Client: The target is a DUF4351 domain-containing protein from Microcystis.

Target sequence: MFGLSDLKQTRVYQEALAEGEERGLERGLERGLEQGLQEGERRVVENLLRVRFGELDPEIQAIISRILQLSPEEFTPLVLHCSKQELLKRFPPEKSRGN

Starting minibinder: GDRRRRRRERRRYRRLLKALIRQMRRYTAVYRRVRRRKGGRRLRRRLRRFIKQAKRIIKAIRRLLAA

Predicted complex (target, then binder):
């Protein structure tokens, strides 16, 4: 007959739903591109450090997320020019042997 | 010895350079597609910053390879 279910079938409800879906798609696209951009930045840092140091040992791997918290302007000189020891001094390894 | 290590390092830099140029071009194309959309101004700014920084890194690697 009618009720909240029937209200959902009205033109006003369907227009509001379409707007909500469009905004959801836009947020999903933005989120996906932001995640892809973040992953791309991580990949660049990892590859630069791998070229410079060979393998990425666990100490360096542990600090990459912290390096990426800096802006690209800040982390680019560090990953191009800092030695492994300088990076570890700037980003000391976390003590995570608490298990 | 040292000559061989340097040659391997330069090859790695060349591969990284190629990958970074491809990624920069990909994001440039994405930026061109989304720059006229309403909404997404934050995303466009972030894409623009990434492209700009990719260009800086590309320049730095090219300078290292030229030396």
């Amino acid at each position: 007959m009618f009720g909240l279910s029937d209200l959902k079938q009205t033109r006003v409800y369907q227009e509001a739903l379409a707007e909500g879906e469009e905004r959801g798609l836009e947020r999903g696209l933005e989120r996906g591109l932001e995640q892809g951009l973040q992953e791309g930045e991580r990949r660049v840092v990892e590859n630069l450090l791998r070229v410079r140091f060979g393998e990425l040992d666990p100490e360096i791997q542990a600090i990459i997320s912290r390096i990426l918290q800096l802006s690209p302007e800040e982390f680019t000189p560090l990953v191009l020019h800092c030695s492994k020891q300088e990076l570890l001094k700037r980003f000391p390894p976390e003590k995570s042997r608490g298990n | 010895g040292d000559r061989r290590r340097r040659r391997r390092e330069r090859r790695r830099y060349r591969r990284l350079l190629k990958a970074l140029i491809r990624q920069m071009r990909r994001y440039t194309a994405v930026y061109r597609r989304v720059r006229r959309r309403k909404g997404g101004r934050r995303l466009r700014r972030r894409l623009r910053r990434f492209i700009k920084q990719a260009k800086r890194i590309i320049k730095a690697i090219r300078r290292l390879l030229a030396a």

Consultant: Every structure and effect here comes from a computed prediction of the interface, not from a measurement.

Client: The first mutant changes the binder's Tyr27 to Glu in helix 1 and Phe50 to Tyr in helix 2. Does it reduce binding?

Consultant: Yes, predicted binding drops. Neither this mutant nor the start settles reliably on the target, so contacts cannot explain why. The start remains the working design.

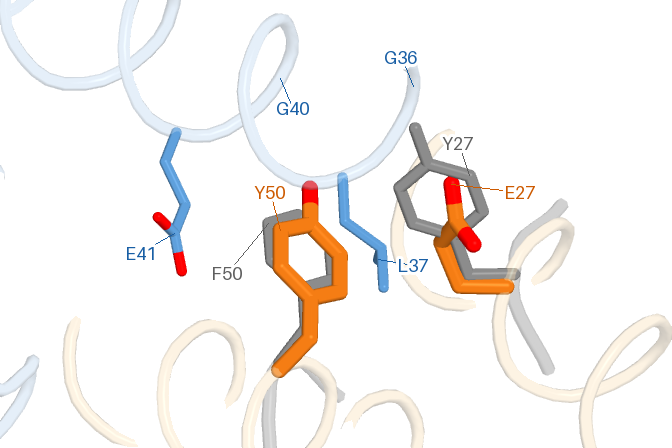
Phe50 to Tyr and Tyr27 to Glu near the target's Gly36, Leu37, Gly40 and Glu41, with old side chains gray, new ones orange and target residues blue. These views use one predicted model apiece and draw its polar contacts as dashes; a bond that most other predictions lack is treated as absent in the text.

Client: Which direction does binding move with Gln23 to Met, in helix 1 of that unsettled design?

Consultant: Upward, in the prediction. The binder now finds a definite position, with Met23 against the target's Val44. A flexible hydrophobic chain probably suits that nonpolar surface better than an amide. Met23 is kept.

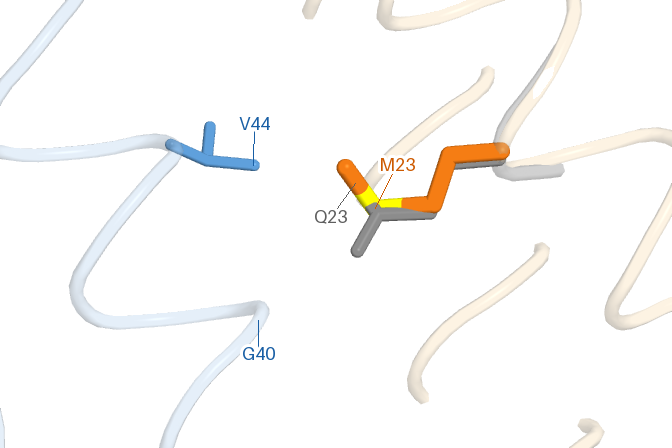
Gln23 to Met beside the target's Gly40 and Val44.

Client: Gly40, in the loop, grazes the target's Glu30, and Leu47, in helix 2, rests on its Leu37. How do Gly40 to Met and Leu47 to Ile change affinity?

Consultant: The prediction is that they raise it. Met40 reaches the target's Glu26 and Leu29, while Ile47 only brushes Leu37. The added loop contact may outweigh that loosening, though neither substitution is tried alone. Both carry forward.

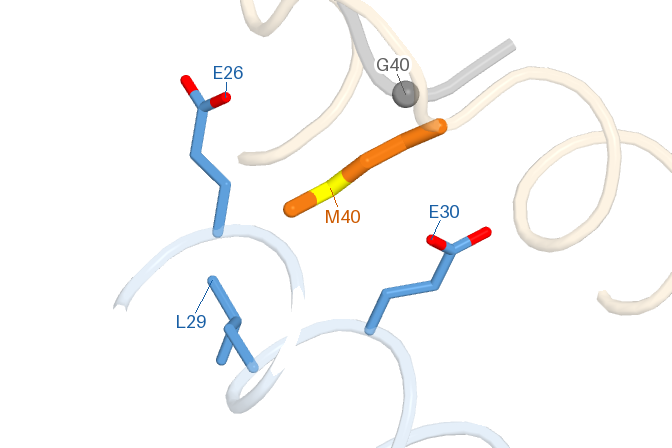
Gly40 to Met near the target's Glu26, Leu29 and Glu30.

Client: Met23 now touches the target's Leu37 and Gly40, Phe50 its Leu37 and Glu41, and Gln53 its Pro72 and Glu73. Is it correct that Met23 to Gln, Phe50 to Leu and Gln53 to Ile together outperform the working design?

Consultant: Incorrect; the mutant is predicted to underperform badly, with no dependable placement. Undoing the helpful methionine is a natural suspect, but the other two may contribute. All are dropped.

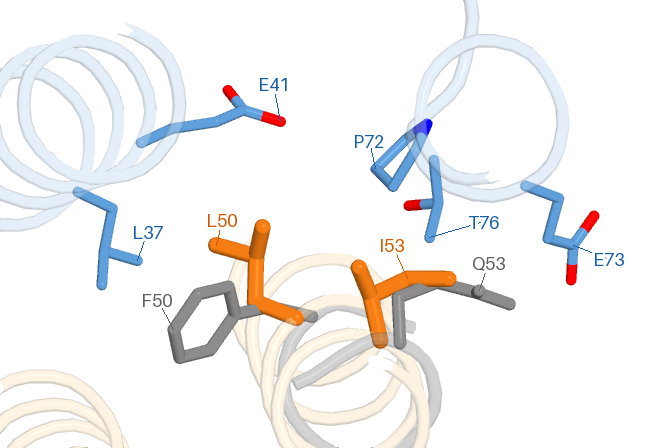
Gln53 to Ile and Phe50 to Leu near the target's Leu37, Glu41, Pro72, Glu73 and Thr76.

Client: Val30, in helix 1, leans on the target's Leu33. Does Val30 to Trp reduce binding?

Consultant: Yes, modelled binding falls, so valine stays. Trp30 touches both Leu29 and Leu33 on the target, but the binder's Tyr27 loses a hydrogen bond and its Arg46 a salt bridge. The bulky ring probably nudges the helices out of position.

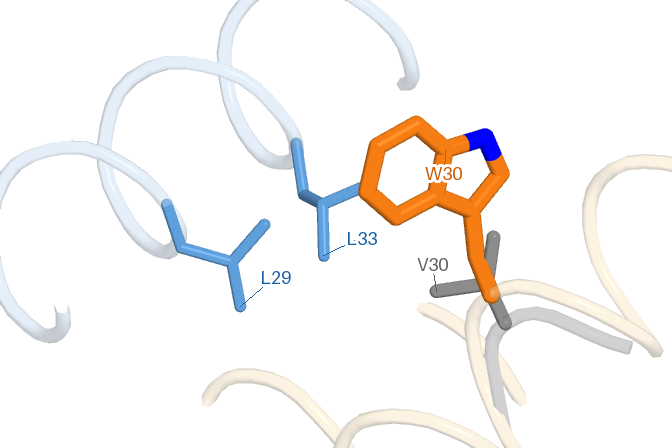
Val30 to Trp beside the target's Leu29 and Leu33.

Client: Ala19, in helix 1, makes no lasting contact. Which way does binding move with Ala19 to Glu?

Consultant: Upward, as computed. Glu19 forms a salt bridge with the target's Arg43 and a hydrogen bond with its Asn47. The carboxylate apparently finds partners that alanine cannot reach, and it joins the working design.

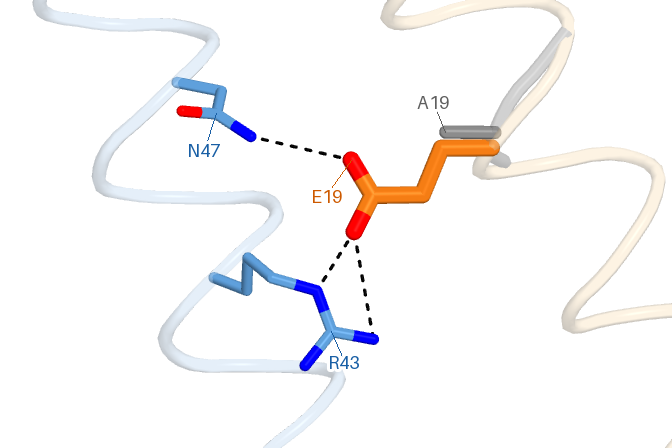
Ala19 to Glu with the target's Arg43 and Asn47.

Client: Arg12, in helix 1, lies against the target's Val51, and Arg42, in helix 2, pairs with its Glu34. How do Arg12 to Tyr and Arg42 to Tyr change affinity?

Consultant: They are predicted to lower it sharply, leaving no well-defined complex. Losing the charge pair could be responsible, as could a rigid ring at position 12. Both arginines stay.

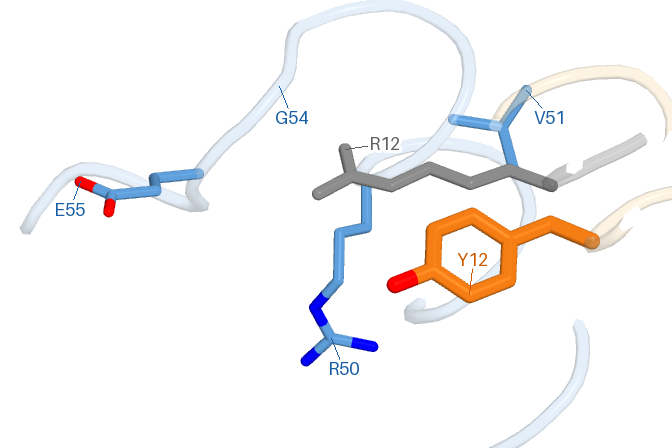
Arg12 to Tyr near the target's Arg50, Val51, Gly54 and Glu55.

Client: Glu9, in helix 1, skims the target's Val51, and Arg46, in helix 2, forms a salt bridge with its Glu41. Would a mutant with Glu9 to Gln and Arg46 to Lys outperform the working design?

Consultant: Yes, it is predicted to, and both are adopted. Gln9 hydrogen-bonds to the backbone of the target's Val51, and Lys46 pairs with its Glu34 instead of Glu41. Either new interaction might account for the gain.

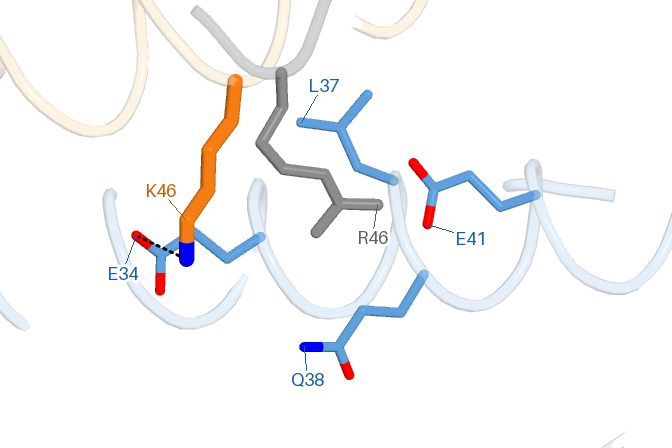
Arg46 to Lys near the target's Glu34, Leu37, Gln38 and Glu41.

Client: Arg12 still meets the target's Val51, while Gln53 touches its Pro72 and Glu73 and hydrogen-bonds to its Thr76. Do Arg12 to Gln and Gln53 to Ala reduce binding?

Consultant: No, they increase predicted binding, and both are kept. Gln12 retains the target's Val51, and Ala53 touches only its Pro72. Those diminished contacts don't explain the improvement, though the lost hydrogen bond seems dispensable.

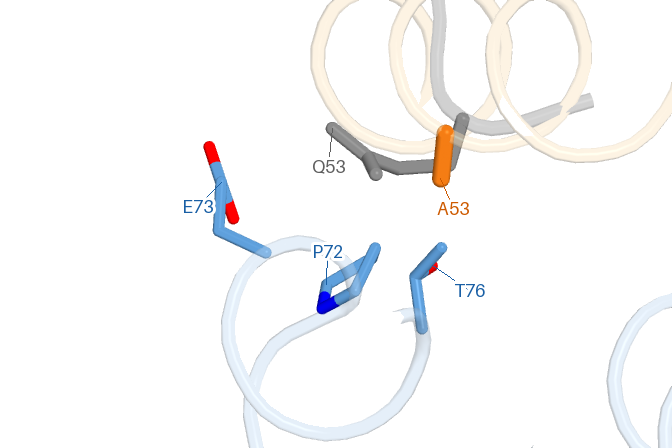
Gln53 to Ala near the target's Pro72, Glu73 and Thr76.

Client: Arg26, in helix 1, sits near a like charge, the target's Arg43. Lys52, in helix 2, has no regular partner. Where does binding go with Arg26 to Val and Lys52 to Asn?

Consultant: Nowhere; the prediction stays about flat. Neither new residue engages the target, and the repulsion removed was perhaps mild. The working design is unchanged.

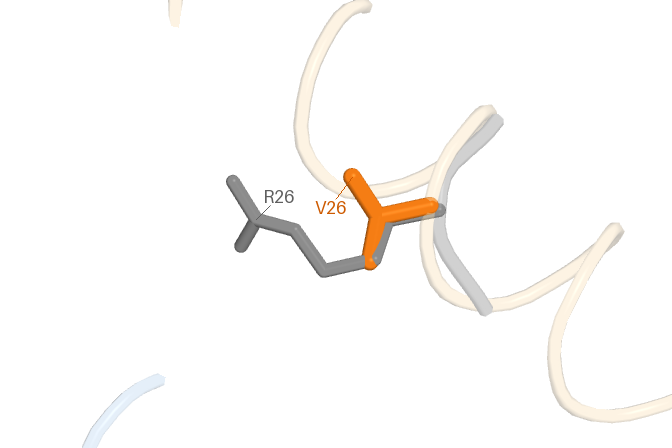
Arg26 to Val, with no target residue near enough to draw.

Client: Gly39, in the loop, lightly touches the target's Glu26 and Glu30. How does Gly39 to Ser change affinity?

Consultant: It probably leaves predicted affinity unchanged. Ser39 hydrogen-bonds to the target's Glu26, but such a bond may gain little over bonding to water. Glycine stays.

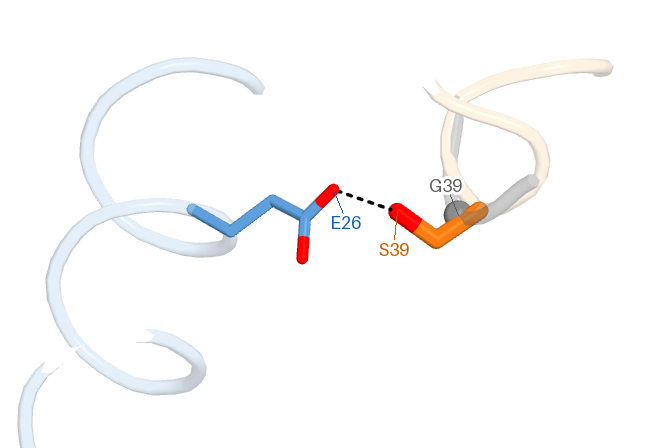
Gly39 to Ser beside the target's Glu26.

Client: Tyr27 rests on the target's Leu37 and hydrogen-bonds to the backbone there and at Gly36. Met40 covers the target's Glu26, Leu29 and Glu30. Is it correct that Tyr27 to Arg with Met40 to Asn outperforms the working design?

Consultant: Incorrect; it underperforms in the model and is set aside. Arg27 keeps the target's Leu37 and the bond to Gly36, but Asn40 loses hold altogether. Giving up nonpolar surface at either site could be the cost.

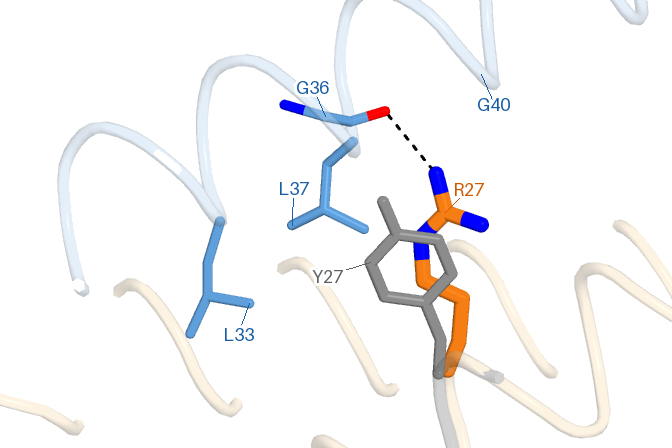
Tyr27 to Arg near the target's Leu33, Gly36, Leu37 and Gly40.

Client: Lys46 pairs with the target's Glu34, and Phe50 lies over its Leu37 and Glu41. Do Lys46 to Tyr and Phe50 to Met reduce binding?

Consultant: Yes, predicted binding falls steeply, and neither is kept. Tyr46 hydrogen-bonds to the target's Glu41, and Met50 leaves its Leu37 to touch Glu41, Pro72 and Phe75. The salt bridges from the binder's positions 46 and 19 both vanish, suggesting a disturbed fit across both helices.

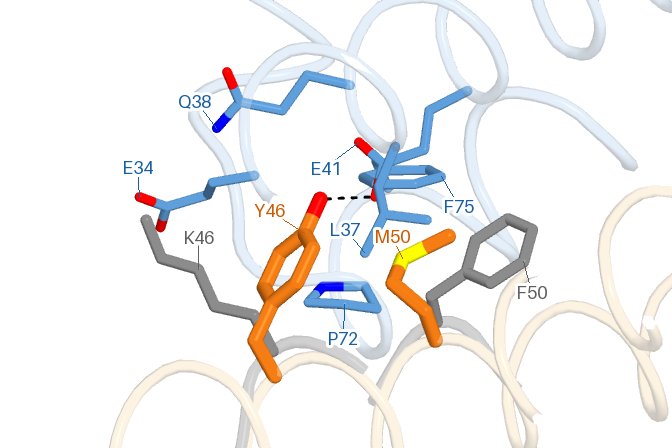
Phe50 to Met and Lys46 to Tyr near the target's Glu34, Leu37, Glu41, Pro72 and Phe75.

Client: Tyr27 still bonds to the target's backbone, Val34 in helix 1 just reaches its Leu33, and Ala54 in helix 2 has no persistent contact. Which direction does binding move with Tyr27 to Phe, Val34 to Leu and Ala54 to Leu?

Consultant: Upward, by prediction, and all three carry forward. Phe27 gives up the hydrogen bonds but sits against the target's Gly36 and Leu37. Leu34 meets the target's Leu33 and Leu54 its Val44, while the binder's Phe50 gains Gly40 and Val44 as partners. A more continuous hydrophobic face is the likely reason, with no one substitution singled out.

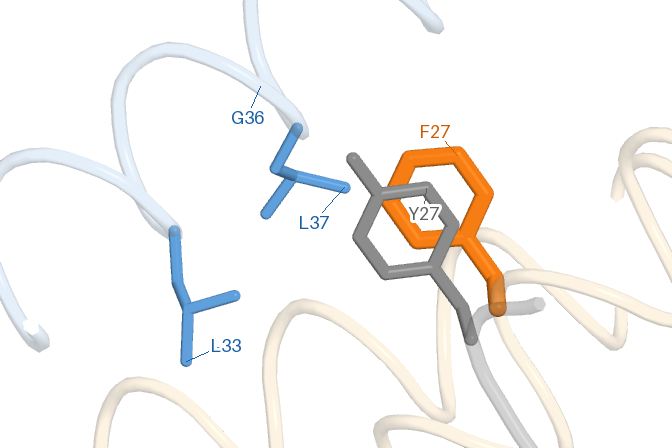
Tyr27 to Phe beside the target's Leu33, Gly36 and Leu37.

Client: Phe50 now spans the target's Leu37, Gly40, Glu41 and Val44. What does Phe50 to Trp do to affinity?

Consultant: The prediction leaves it about the same. Trp50 keeps those partners and adds the target's Phe75, but the binder's Phe27, Ile47 and Leu54 each lose contact area. Gains and losses may cancel, and phenylalanine stays.

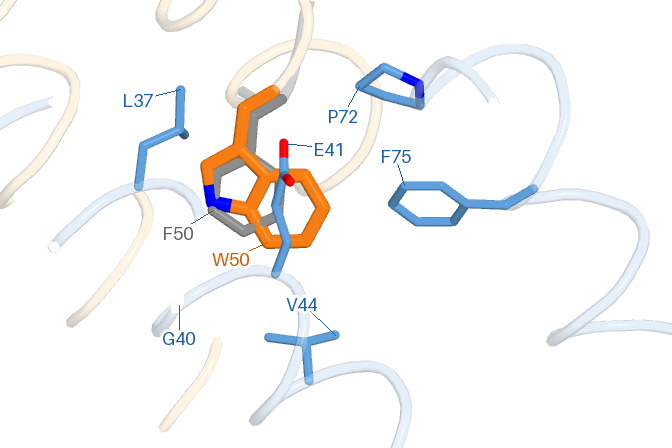
Phe50 to Trp among the target's Leu37, Gly40, Glu41, Val44 and Phe75.

Client: Gln9 hydrogen-bonds to the backbone of the target's Val51. Does a mutant returning Gln9 to Glu outperform the working design?

Consultant: No; predicted performance is on par, and Gln9 stays. Glu9 drifts out of contact, so that bond seems to matter little. This suggests Lys46 supplied the earlier shared gain, although the surrounding design has since changed.

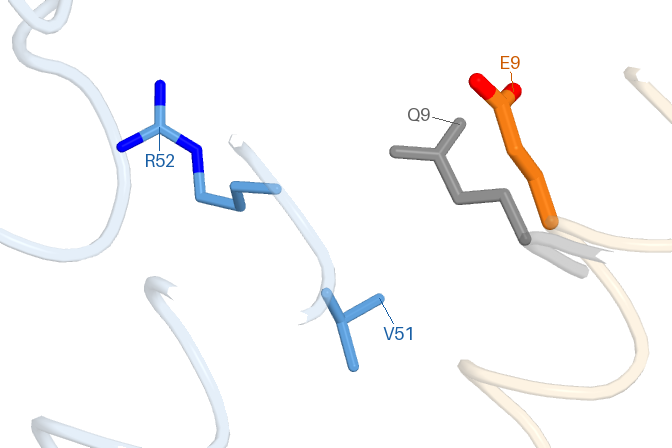
Gln9 to Glu near the target's Val51 and Arg52.

Client: Gln12 touches the target's Val51, and Ile57, in helix 2, nestles among its Leu48, Thr76 and Leu80. Do Gln12 to Trp and Ile57 to Trp reduce binding?

Consultant: Yes, greatly, in the prediction, and both are discarded. Trp12 keeps the target's Val51, while Trp57 adds its Val44, Phe75 and a hydrogen bond to Thr76. Yet the binder's Ile47, Leu54 and Arg56 lose contacts, so Trp57 may wedge helix 2 away. Position 12 is also suspect, since both mutants with a ring there fare poorly.

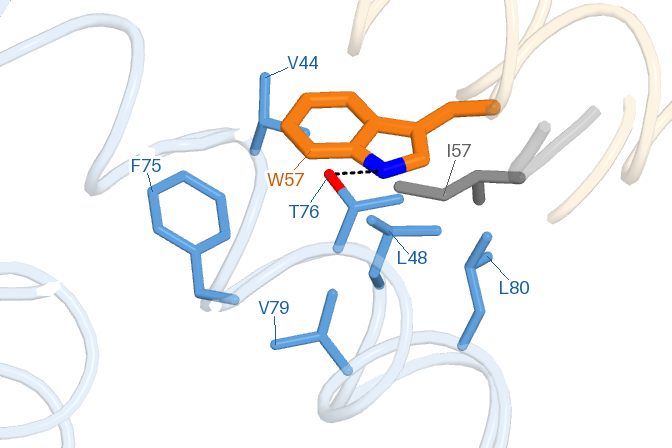
Ile57 to Trp among the target's Val44, Leu48, Phe75, Thr76 and Leu80.

Client: Phe27 lies against the target's Gly36 and Leu37, and Ile47 also touches that Leu37. Which way does binding move with Phe27 to Leu and Ile47 to Phe?

Consultant: Neither way; computed binding is about level. Leu27 only grazes the target's Leu37, while Phe47 covers its Leu33 and Leu37. One ring may compensate for the other. The working design stands.

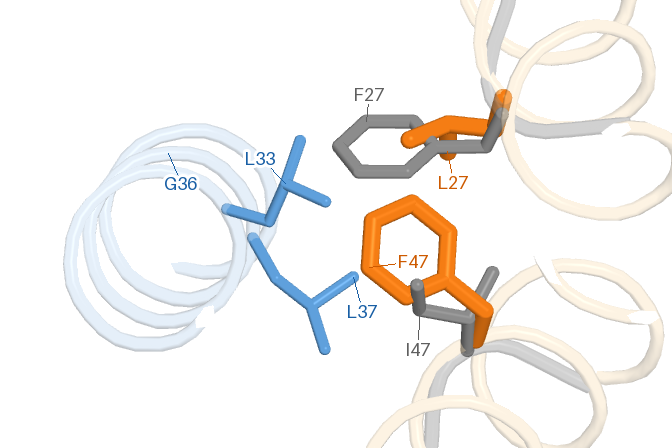
Ile47 to Phe and Phe27 to Leu near the target's Leu33, Gly36 and Leu37.

Client: Phe50 covers the target's Leu37, Gly40, Glu41 and Val44, and Leu54 shares that Val44. How do Phe50 to Met and Leu54 to Arg change affinity?

Consultant: They are expected to lower it drastically, and the binder no longer docks convincingly. Removing the ring and bringing a charge to a hydrophobic patch are both plausible causes. Neither is kept.

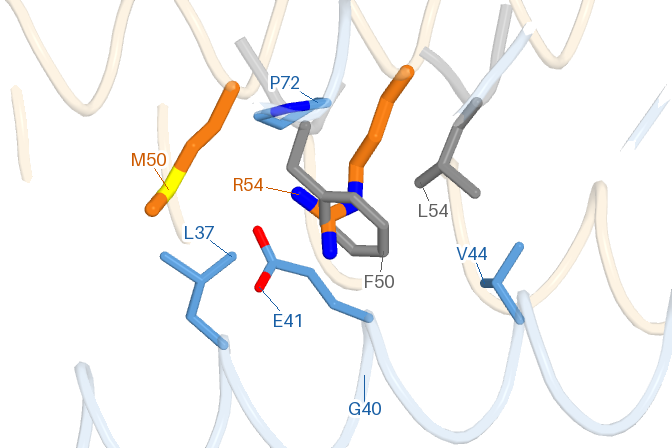
Phe50 to Met and Leu54 to Arg, laid onto the earlier design's pose near the target's Leu37, Gly40, Glu41, Val44 and Pro72.

Client: Which design is best overall?

Consultant: The working design that gained Phe27, Leu34 and Leu54. It has a confident modelled interface and is predicted to bind far better than the start.

Final sequence: GDRRRRRRQRRQYRRLLKELIRMMRRFTAVYRRLRRRKGMRRLRRKIRRFIKALKRIIKAIRRLLAA

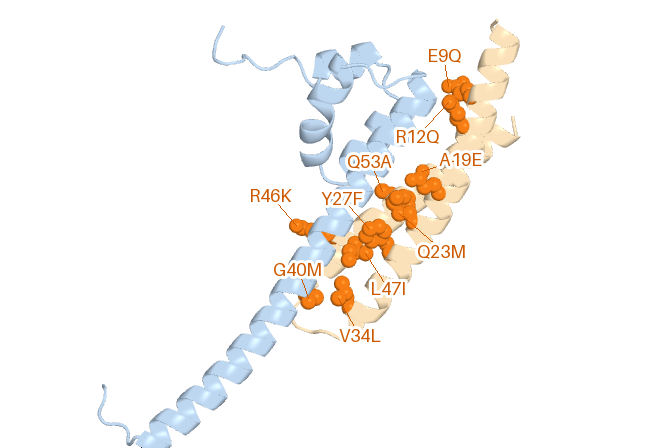
The whole final complex, with the target pale blue, the binder pale orange and side chains that differ from the start as orange spheres.

Client: So what does this target want from a binder?

Consultant: The predictions favor a hydrophobic face along the target's helical stretch from Leu29 to Val51. At its center, the binder's Met23, Phe27, Ile47, Phe50 and Leu54 cover the target's Gly36, Leu37, Gly40 and Val44, where the glycines leave room for large side chains. Position 50 appears to prefer phenylalanine or tryptophan: every mutant with leucine, methionine or tyrosine there does worse, though always alongside other substitutions. The binder's Val30, Leu34 and Met40 extend the face over the target's Leu29 and Leu33, and its Ile57 meets Leu48 and Leu80.

At the edges, the predictions favor complementary charges: an acid at binder position 19 for the target's Arg43, and lysine at 46 for its Glu34. Extra hydrogen bonds from positions 9 and 39 add little.

They argue against tryptophan at binder position 30 and, less certainly, against rings at 12, 46 or 57, charges at 27 or 54, and short polar residues at 23 or 40. A larger side chain seems worthwhile only when its neighbors keep their own contacts.